# Mutating a minibinder against a putative hydratase

The target was a putative hydratase from Pseudomonadota.

Target sequence: MKNFTYDELSVGQSGGLEKTVTAKDVLLFAAVTGDTNPAHLDPEYAEQTMFKGVIAHGMYSAGLISAVLGTRFPGPGTIYLGQDLQFKRPVNIGDTLTVTLTVADKRDDKKIVTLACEVVNQDGKVVVTGNSTIIAPAISIEHELLCLGEVAVPEAPNEHFAALL

Starting binder sequence: GNKVEVEVDDDDLEDDQRELVDLFRGMTRDEFVDFVKFNLNNIFWFFEANDFVVEIEIDDGDDGDAVMYIRKAD

Co-folded model of the target and the binder:
């Protein structure tokens, strides 16, 4: 797949990805970040909440935005400078998220691009909105999208979460 | 008796918001009070992140009213 250089990006152009959220994803994100909030890892606690089950970390959705930027649109050579995001809805295990980044503005002084970010779930409800600010790639790069094989996970924190895996 | 009222223009709500409002309207007062004690910040986030203002009034005592007001933010 090919990246997009600053000159190849136009206002209104978009890219993205689609991801179905799994219990394995949530466990890995908690392990890597240390965010072991029971809302994410304890089904007995989470069933008492209005969400009726564990929810993914809000920053998991922001991580998908980062994945689009780094691998797909604009892809390699992108430098992520900052973001301003609003978390609008919970993400349950089994939700399918569609991430769309749309070029909103370009600044020629350092090849800076602002992208409007939107993450929606399978019901068309907005999960995240906001903006990302990047330095766009300077050179054209072709690469294969790396495919991770089967990923081992840490031991589940309790038997109720283990049942979701 | 023990009544829960949710005051909102249902036409302002998206489907998931309306579903939650309907859940509240189906609760007894005691169920609502327990739910709110546990979920207060989740409730405020769920609506206010999407441009509503939420106010919850629970009168003391067994026969007190419980009212939730939901309106679009200005």
């Amino acid at each position: 797949m090919k990246n997009f250089t600053y000159d190849e990006l136009s206002v209104g152009q978009s890219g993205g990805l689609e991801k179905t959220v799994t219990a394995k994803d949530v466990l890995l994100f908690a392990a890597v970040t240390g965010d072991t909030n029971p809302a994410h890892l304890d089904p007995e606690y989470a069933e008492q909440t209005m969400f009726k089950g564990v929810i993914a970390h809000g920053m998991y959705s922001a991580g998908l935005i980062s994945a689009v930027l780094g691998t797909r649109f604009p892809g390699p050579g992108t430098i992520y400078l900052g973001q301003d995001l609003q978390f609008k809805r919970p993400v349950n295990i089994g939700d399918t998220l569609t991430v769309t980044l749309t070029v909103a503005d370009k600044r020629d002084d350092k090849k800076i691009v602002t992208l409007a970010c939107e993450v929606v779930n399978q019901d068309g409800k907005v999960v995240v909105t906001g903006n990302s600010t990047i330095i766009a790639p300077a050179i054209s790069i072709e690469h294969e999208l790396l495919c991770l094989g089967e990923v081992a996970v840490p031991e589940a924190p309790n038997e109720h979460f283990a049942a979701l895996l | 008796g023990n009544k829960v009222e949710v005051e909102v223009d249902d036409d302002d709500l998206e489907d998931d918001q309306r579903e939650l409002v309907d859940l509240f309207r189906g609760m007894t007062r005691d169920e609502f009070v327990d739910f709110v004690k546990f979920n207060l910040n989740n409730i405020f986030w769920f609506f206010e992140a999407n441009d509503f203002v939420v106010e919850i009034e629970i009168d003391d005592g067994d026969d007190g009213d419980a009212v939730m007001y939901i309106r679009k933010a200005d």

All structures and binding effects described here were predicted, and none were measured.

## Round 1: p.Asp15Asn, p.Gln17Met, p.Phe38Ile, p.Ile43Glu

In binder helix 1, Asp15 and Gln17 grazed target Lys125 and Arg89, respectively. In helix 2, Phe38 rested against target Tyr45, Gln48 and Thr49, while Ile43 brushed target Met50.

This binder was predicted to bind far more weakly than the parent sequence, which was kept. No reliable complex emerged. Placing a charge beside the hydrophobic methionine may have hurt, but the mutations were not tested separately.

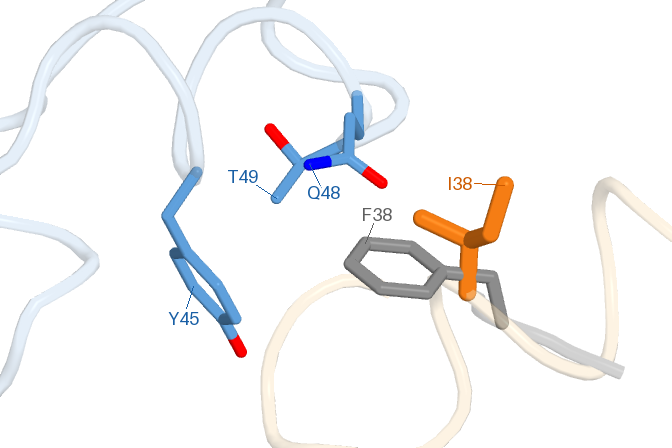
Binder p.Phe38Ile overlaid on the parent's pose, with the old side chain gray, the new one orange, and target Tyr45, Gln48 and Thr49 blue. Dashes in these pictures mark polar contacts in a single prediction; the text counts only contacts that most of the models share.

## Round 2: p.Glu14Trp, p.Asp16Ser, p.Phe46Ala, p.Asn50His

Binder loop residue Glu14 formed salt bridges with target Arg89 and Lys125, and Asp16 in helix 1 shared that arginine. In helix 2, Phe46 covered target Met50 and Pro90, while Asn50 lay against target Lys88 and hydrogen-bonded to its backbone.

The predicted outcome was a large loss of binding, so the parent stayed. The variant could not be placed with confidence, plausibly because it gave up both charge pairing and aromatic packing.

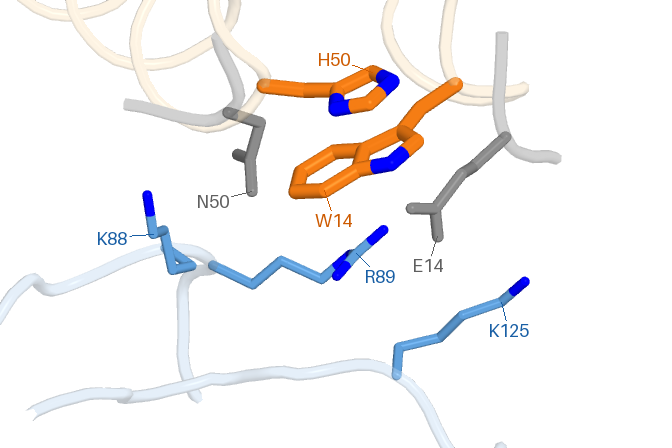
Binder p.Glu14Trp and p.Asn50His with target Lys88, Arg89 and Lys125.

## Round 3: p.Asp16Asn, p.Phe35Trp, p.Phe38Tyr, p.Asn50Tyr

Binder Asp16 paired with target Arg89. Along helix 2, Phe35 touched target Met50, Phe38 met the patch around target Tyr45, and Asn50 bonded to the backbone of target Lys88.

With these mutations made, the binder was expected to bind much worse, and it was dropped. Its position was uncertain, though a lost charge and crowding by larger rings were possible causes.

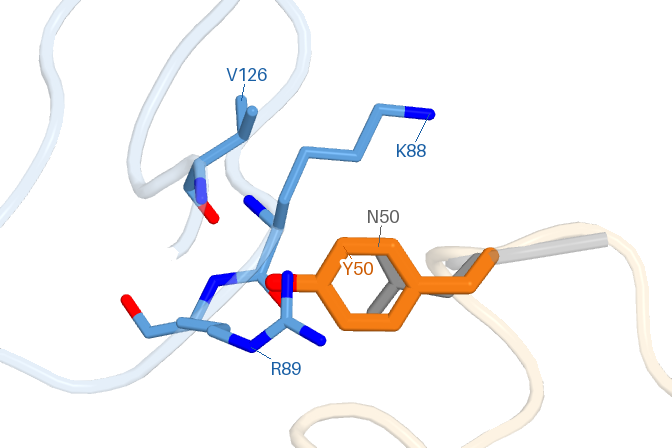
Binder p.Asn50Tyr overlaid on the parent's pose, with target Lys88, Arg89 and Val126.

## Round 4: p.Asp16Gln, p.Asn42Leu, p.Phe46Met

Binder Asp16 bridged to target Arg89, Asn42 in helix 2 contacted target Met50 and Phe51, and binder Phe46 lay over target Met50 and Pro90.

For this variant, predicted affinity fell sharply, and the parent was retained. No dependable contacts could be read. Glutamine cannot form a salt bridge, and a flexible methionine may have replaced the flat ring poorly.

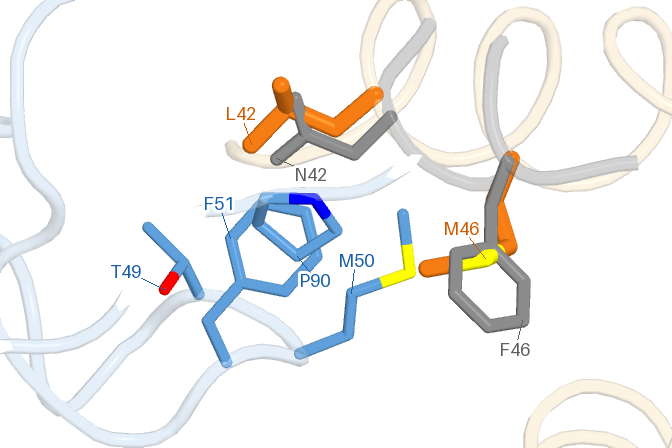
Binder p.Asn42Leu and p.Phe46Met with target Thr49, Met50, Phe51 and Pro90.

## Round 5: p.Glu14Asp, p.Phe38Tyr, p.Ile43Leu, p.Asn50Glu

Binder Glu14 reached target Arg89 and Lys125, and Phe38 sat against the target's Tyr45 patch. Binder Ile43 skimmed target Met50, and Asn50 held the backbone of target Lys88.

With these mutations in place, modelled binding fell steeply, so none was kept. The binding mode was unresolved. Aspartate preserves charge but may have lacked reach, while glutamate lacks asparagine's hydrogen-bond donor.

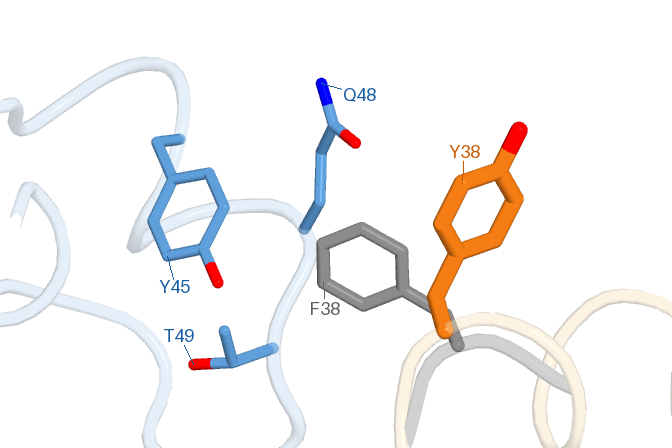
Binder p.Phe38Tyr with target Tyr45, Gln48 and Thr49.

## Round 6: p.Glu14Tyr, p.Asp15His, p.Phe38Val, p.Asn42His

Binder Glu14 paired with target Arg89 and Lys125, and Asp15 just reached that lysine. Binder Phe38 and Asn42 contacted the target surface between Tyr45 and Phe51.

Upon mutation, the complex was predicted to form far less readily, and the parent stood. No convincing arrangement appeared, perhaps because removing acids weakened attraction to the target's basic patch.

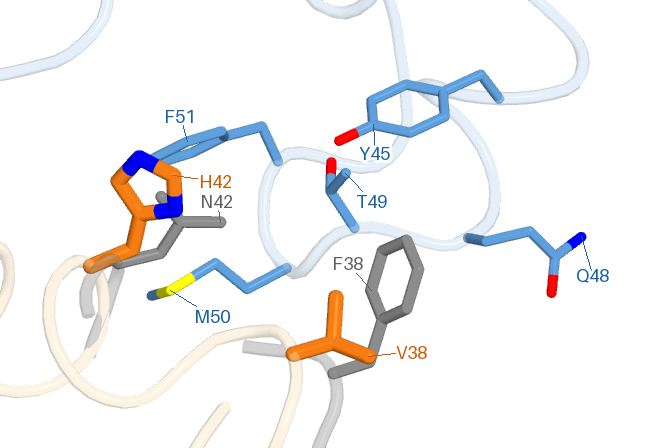
Binder p.Asn42His and p.Phe38Val with target Tyr45, Gln48, Thr49, Met50 and Phe51.

## Round 7: p.Leu20Val, p.Phe46Tyr, p.Ala49Ser

Leu20 in binder helix 1 grazed target Met50. In helix 2, Phe46 covered target Met50 and Pro90, and Ala49 leaned on target Lys88, hydrogen-bonding to it through the binder's backbone.

This binder was predicted to bind more strongly and became the parent sequence. Its Val20 and Tyr46 preserved the old contacts, while Ser49 kept the backbone bond but lost the packing. Elsewhere, binder Asp16 gained contact with target Lys125, and binder Asn39 bonded to the backbone of target Gln48. These conservative changes may have let the binder settle more snugly, though none could be credited alone.

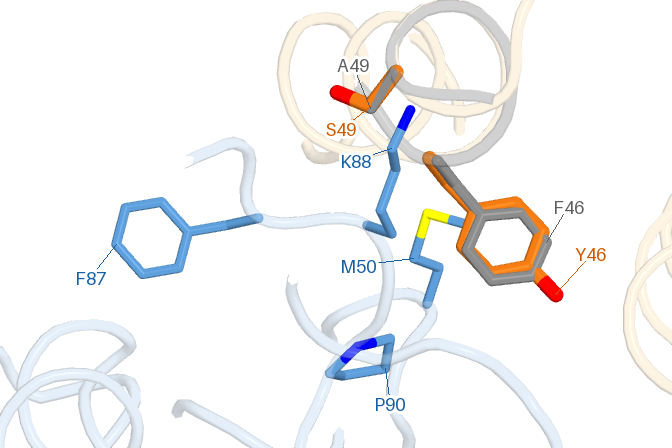
Binder p.Phe46Tyr and p.Ala49Ser with target Met50, Phe87, Lys88 and Pro90.

## Round 8: p.Val20Ile, p.Leu23Val, p.Tyr46Glu

In binder helix 1, Val20 and Leu23 lightly touched target Met50 and Lys52, respectively. Binder Tyr46 covered target Met50 and Pro90.

The computed outcome was a large loss of binding, leaving the parent unchanged. There was no trustworthy pose, but exchanging a ring for a carboxylate against nonpolar side chains was a likely contributor.

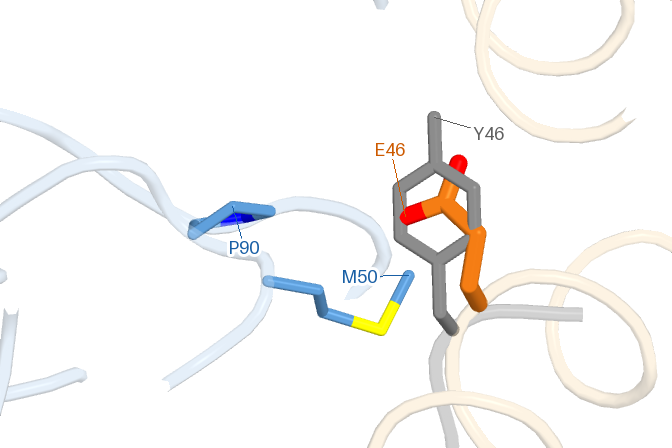
Binder p.Tyr46Glu with target Met50 and Pro90.

## Round 9: p.Gln17His, p.Phe38Met, p.Tyr46Ala, p.Ser49Thr

Binder Gln17 brushed target Arg89, and Phe38 met the target's Tyr45 patch. Binder Tyr46 rested on target Met50 and Pro90, while the backbone of Ser49 bonded to target Lys88.

So altered, the binder was expected to bind much worse and was discarded. Its placement was unclear, although alanine probably left the target's methionine and proline poorly covered.

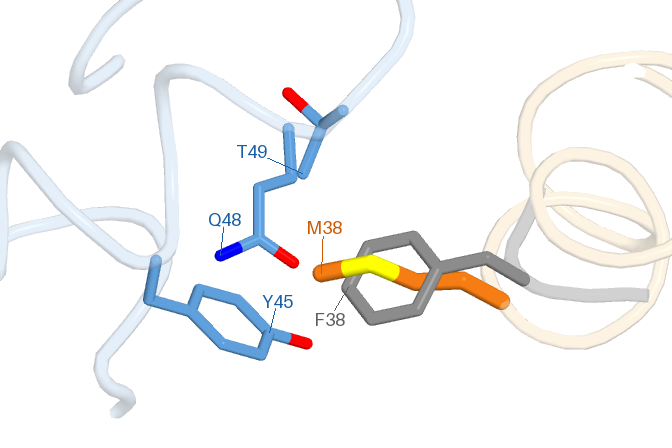
Binder p.Phe38Met with target Tyr45, Gln48 and Thr49.

## Round 10: p.Glu14Gln, p.Gln17Asp, p.Asn39Thr, p.Trp45Asp

Binder Glu14 paired with target Arg89 and Lys125, and Gln17 skimmed that arginine. In helix 2, Asn39 bonded to the backbones of target Gln48 and Met50. Binder Trp45 nestled among target Phe51, Phe87, Lys88, Arg89 and Pro90, hydrogen-bonding to the Phe87 backbone.

Predicted affinity fell far below that of the parent, which was kept. No credible complex resulted. Losing the tryptophan's broad packing was a natural suspect, alongside the lost salt bridges.

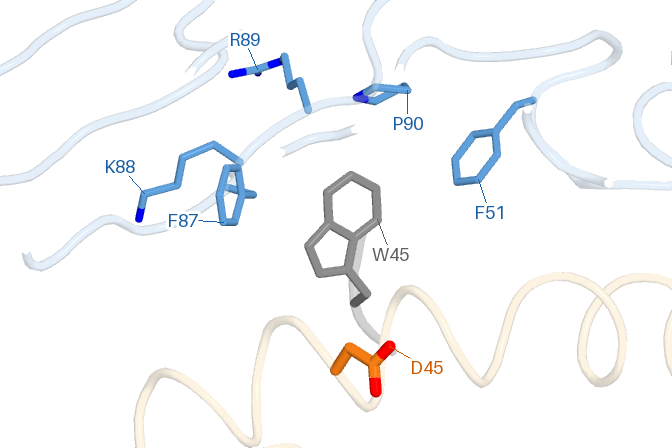
Binder p.Trp45Asp overlaid on the parent's pose, with target Phe51, Phe87, Lys88, Arg89 and Pro90.

## Round 11: p.Asp16Glu, p.Phe35Tyr, p.Phe38Leu

Binder Asp16 engaged target Arg89 and Lys125. Binder Phe35 and Phe38 lay against target Met50 and the target's Tyr45 patch, respectively.

With these mutations in place, computed binding dropped steeply, and they were rejected. The geometry was too uncertain to explain why such conservative changes cost so much.

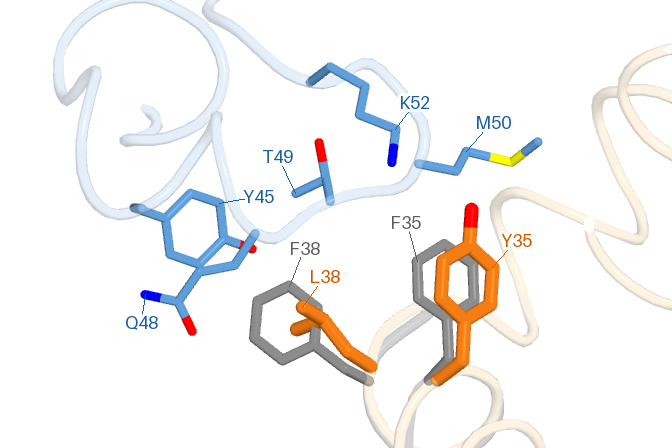
Binder p.Phe38Leu and p.Phe35Tyr with target Tyr45, Gln48, Thr49, Met50 and Lys52.

## Round 12: p.Phe35Trp, p.Ser49Gln, p.Asn50Asp

Binder Phe35 touched target Met50, while binder Ser49 and Asn50 both hydrogen-bonded with target Lys88.

Upon these changes, the modelled complex formed far less readily, so the parent remained. No pose was well supported. Extra bulk may have crowded the interface, and aspartate could not donate a hydrogen bond as asparagine can.

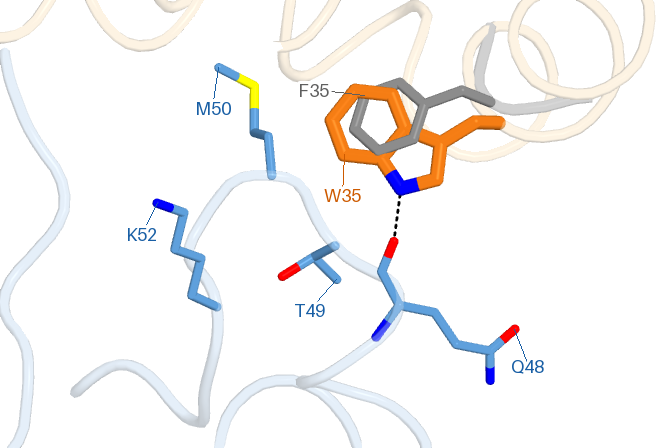
Binder p.Phe35Trp with target Gln48, Thr49, Met50 and Lys52.

## Round 13: p.Glu14Phe, p.Phe38Ser, p.Tyr46Arg, p.Ser49His

Binder Glu14 bridged target Arg89 and Lys125, and Phe38 covered the target's Tyr45 patch. Binder Tyr46 met target Met50 and Pro90, and Ser49 bonded to target Lys88.

This binder was predicted to bind far more weakly and was set aside. It found no definite position, possibly because removing an acid and adding arginine suited the basic target surface poorly.

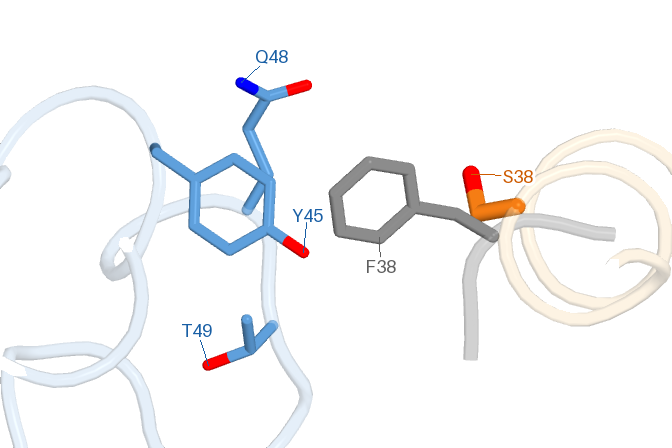
Binder p.Phe38Ser overlaid on the parent's pose, with target Tyr45, Gln48 and Thr49.

## Round 14: p.Asp15Glu, p.Phe35Tyr, p.Phe38Ile, p.Asn50Gly

Binder Asp15 grazed target Lys125, Phe35 touched target Met50, Phe38 met the target's Tyr45 patch, and Asn50 held the backbone of target Lys88.

The predicted outcome was a heavy loss of binding, and the parent carried on. The interface was unresolved, but glycine removed a hydrogen-bonding side chain and may have loosened the helix.

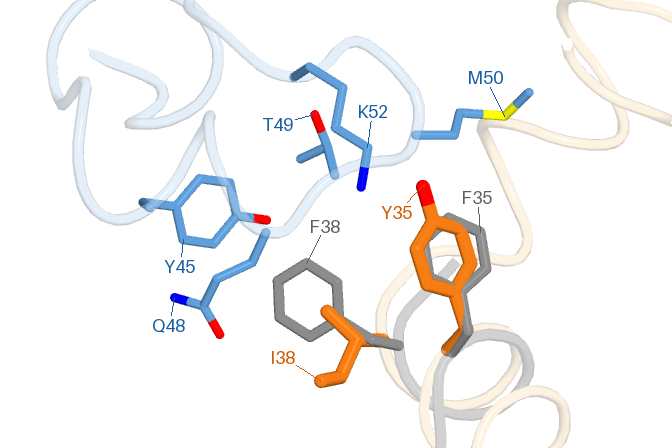
Binder p.Phe38Ile and p.Phe35Tyr overlaid on the parent's pose, with target Tyr45, Gln48, Thr49, Met50 and Lys52.

## Round 15: p.Asp16Trp, p.Trp45Gln, p.Asn50Asp

Binder Asp16 paired with target Arg89, Trp45 spanned target Phe51 and Phe87 through Pro90, and binder Asn50 bonded to target Lys88.

With these substitutions made, the binder was expected to bind far worse and was not retained. No reliable pose emerged. Glutamine can donate a hydrogen bond but probably could not replace tryptophan's surface, and a salt bridge was forfeited too.

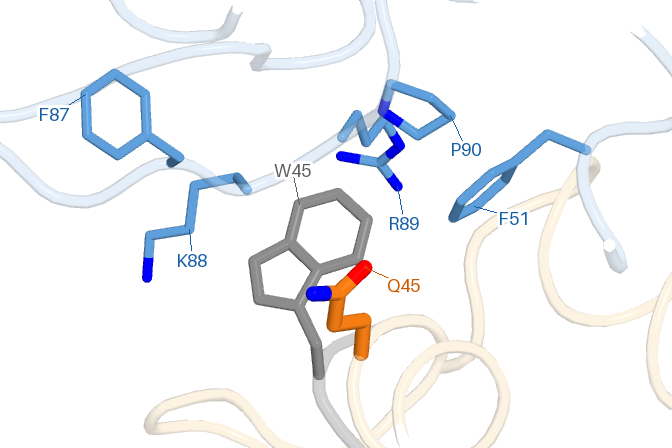
Binder p.Trp45Gln overlaid on the parent's pose, with target Phe51, Phe87, Lys88, Arg89 and Pro90.

## Round 16: p.Leu23Glu, p.Val36Leu, p.Phe38Ile, p.Asn42Tyr

Binder Leu23 brushed target Lys52, while Val36 in helix 2 had no consistent target contact. Binder Phe38 lay against target Tyr45, Gln48 and Thr49, and binder Asn42 against target Met50 and Phe51.

For this variant, predicted affinity rose, and it became the parent sequence. Its Glu23 formed a salt bridge with target Lys52. Binder Tyr42 hydrogen-bonded to target Tyr45 and pressed against target Thr49, Met50 and Phe51. Binder Ile38 retained target Tyr45 and Gln48, while Leu36 stayed off the interface.

The new charge pair and tyrosine's longer reach were the likeliest benefits, though neither was isolated. Notably, p.Phe38Ile had also appeared in rounds 1 and 14, so a poor combination need not condemn each member.

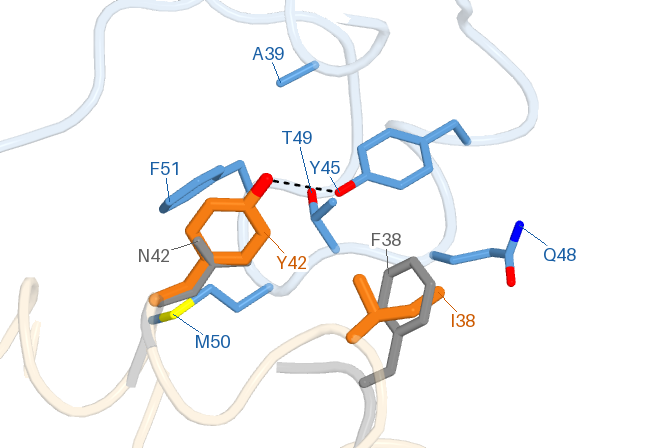
Binder p.Asn42Tyr and p.Phe38Ile with target Ala39, Tyr45, Gln48, Thr49, Met50 and Phe51.

## Round 17: p.Phe24Ile, p.Ile43Phe, p.Met68Val

Binder Phe24 in helix 1 and Met68 in strand 3 made no persistent target contact, and Ile43 only skimmed target Met50.

With these mutations in place, predicted binding stayed about level, so the parent was kept. Binder Phe43 sat more fully against target Met50, Ile38 reached target Thr49, and Ser49 added a bond to the backbone of target Lys88. These additions may have been minor, or offset by changes within the binder's fold.

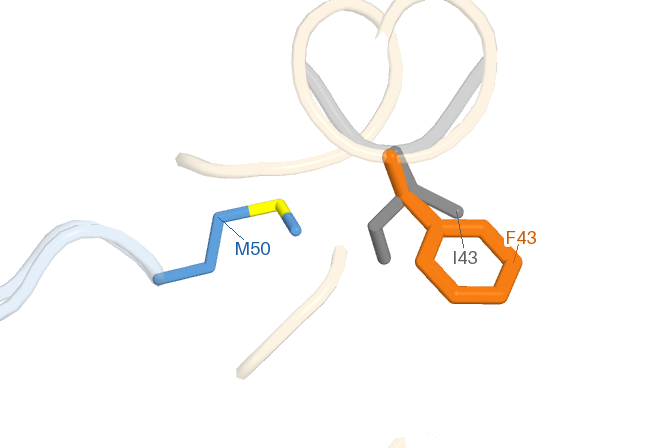
Binder p.Ile43Phe with target Met50.

## Round 18: p.Glu14Ile, p.Ile38Met, p.Asn39Thr, p.Ser49Asn

Binder Glu14 paired with target Arg89 and Lys125, and Ile38 touched target Tyr45 and Gln48. Binder Asn39 bonded to the backbones of target Gln48 and Met50, and Ser49 to target Lys88.

Upon mutation, the complex was predicted to form much less readily, and the parent stayed. The pose was indeterminate. Isoleucine could not sustain the salt bridges, and threonine may have been too short for asparagine's bonds.

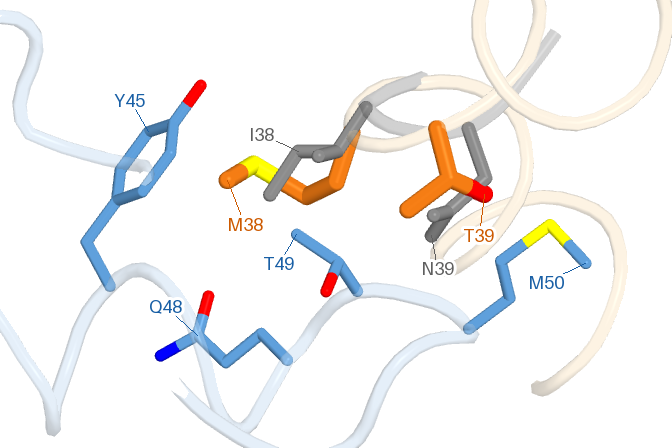
Binder p.Asn39Thr and p.Ile38Met with target Tyr45, Gln48, Thr49 and Met50.

## Round 19: p.Asp16Leu, p.Phe35Ser, p.Ile43Val

Binder Asp16 bridged to target Arg89 and touched target Lys125. Binder Phe35 rested on target Met50, which Ile43 grazed.

This binder was predicted to bind far more weakly than the parent and was dropped. Its Leu16 only brushed target Met50 and Pro90, Ser35 made no lasting contact, and Val43 still grazed the methionine. Binder Ile38 lost its packing against target Tyr45, and Tyr42 lost its hydrogen bond there. New contacts from binder Ile38 to target Thr49, and from binder Tyr46 and Asn50 to target Arg89, suggested a shifted interface that did not repay the lost salt bridge and ring.

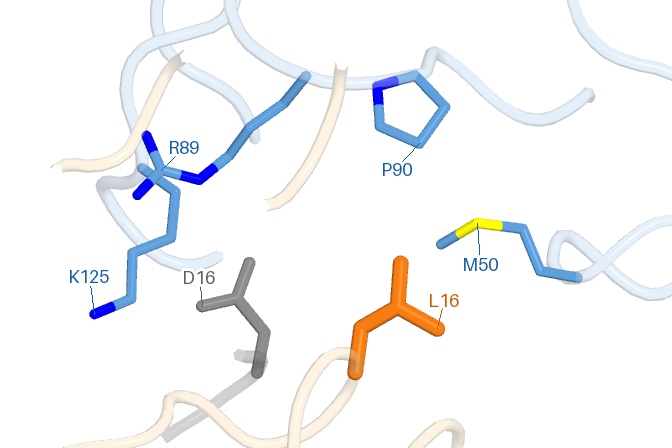
Binder p.Asp16Leu with target Met50, Arg89, Pro90 and Lys125.

## The resulting design and what this target wants

The best design came from round 16 and carried p.Leu20Val, p.Leu23Glu, p.Val36Leu, p.Phe38Ile, p.Asn42Tyr, p.Phe46Tyr and p.Ala49Ser. Its interface was modelled with confidence, and its predicted binding was far better than the starting binder's.

Final binder sequence: GNKVEVEVDDDDLEDDQREVVDEFRGMTRDEFVDFLKINLNYIFWYFESNDFVVEIEIDDGDDGDAVMYIRKAD

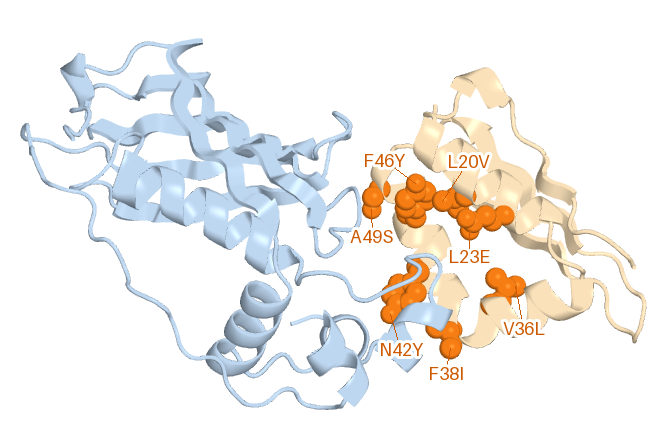
The whole final complex, with the target pale blue, the binder pale orange, and side chains that differ from the start as orange spheres.

Because mutations always came in groups, preferences at single positions remained inferences. The predictions favored acids facing the target's basic residues: binder Glu14 and Asp16 at target Arg89 and Lys125, and binder Glu23 at target Lys52.

Along helix 2, they favored aromatic packing, with binder Trp45 against target Phe51 and Phe87 through Pro90, and binder Phe35, Tyr42 and Tyr46 around target Met50. Binder Tyr42 also offered a hydrogen bond to target Tyr45, beside a hydrophobic isoleucine at binder position 38. Asparagines at binder positions 39 and 50 suited the target's backbone, and a small alanine or serine fitted binder position 49.

The predictions disfavored combinations that removed or resized the acids at binder positions 14 and 16, stripped the rings from 45 or 46, replaced Phe35, Asn39 or Asn50, or put anything larger than serine at 49.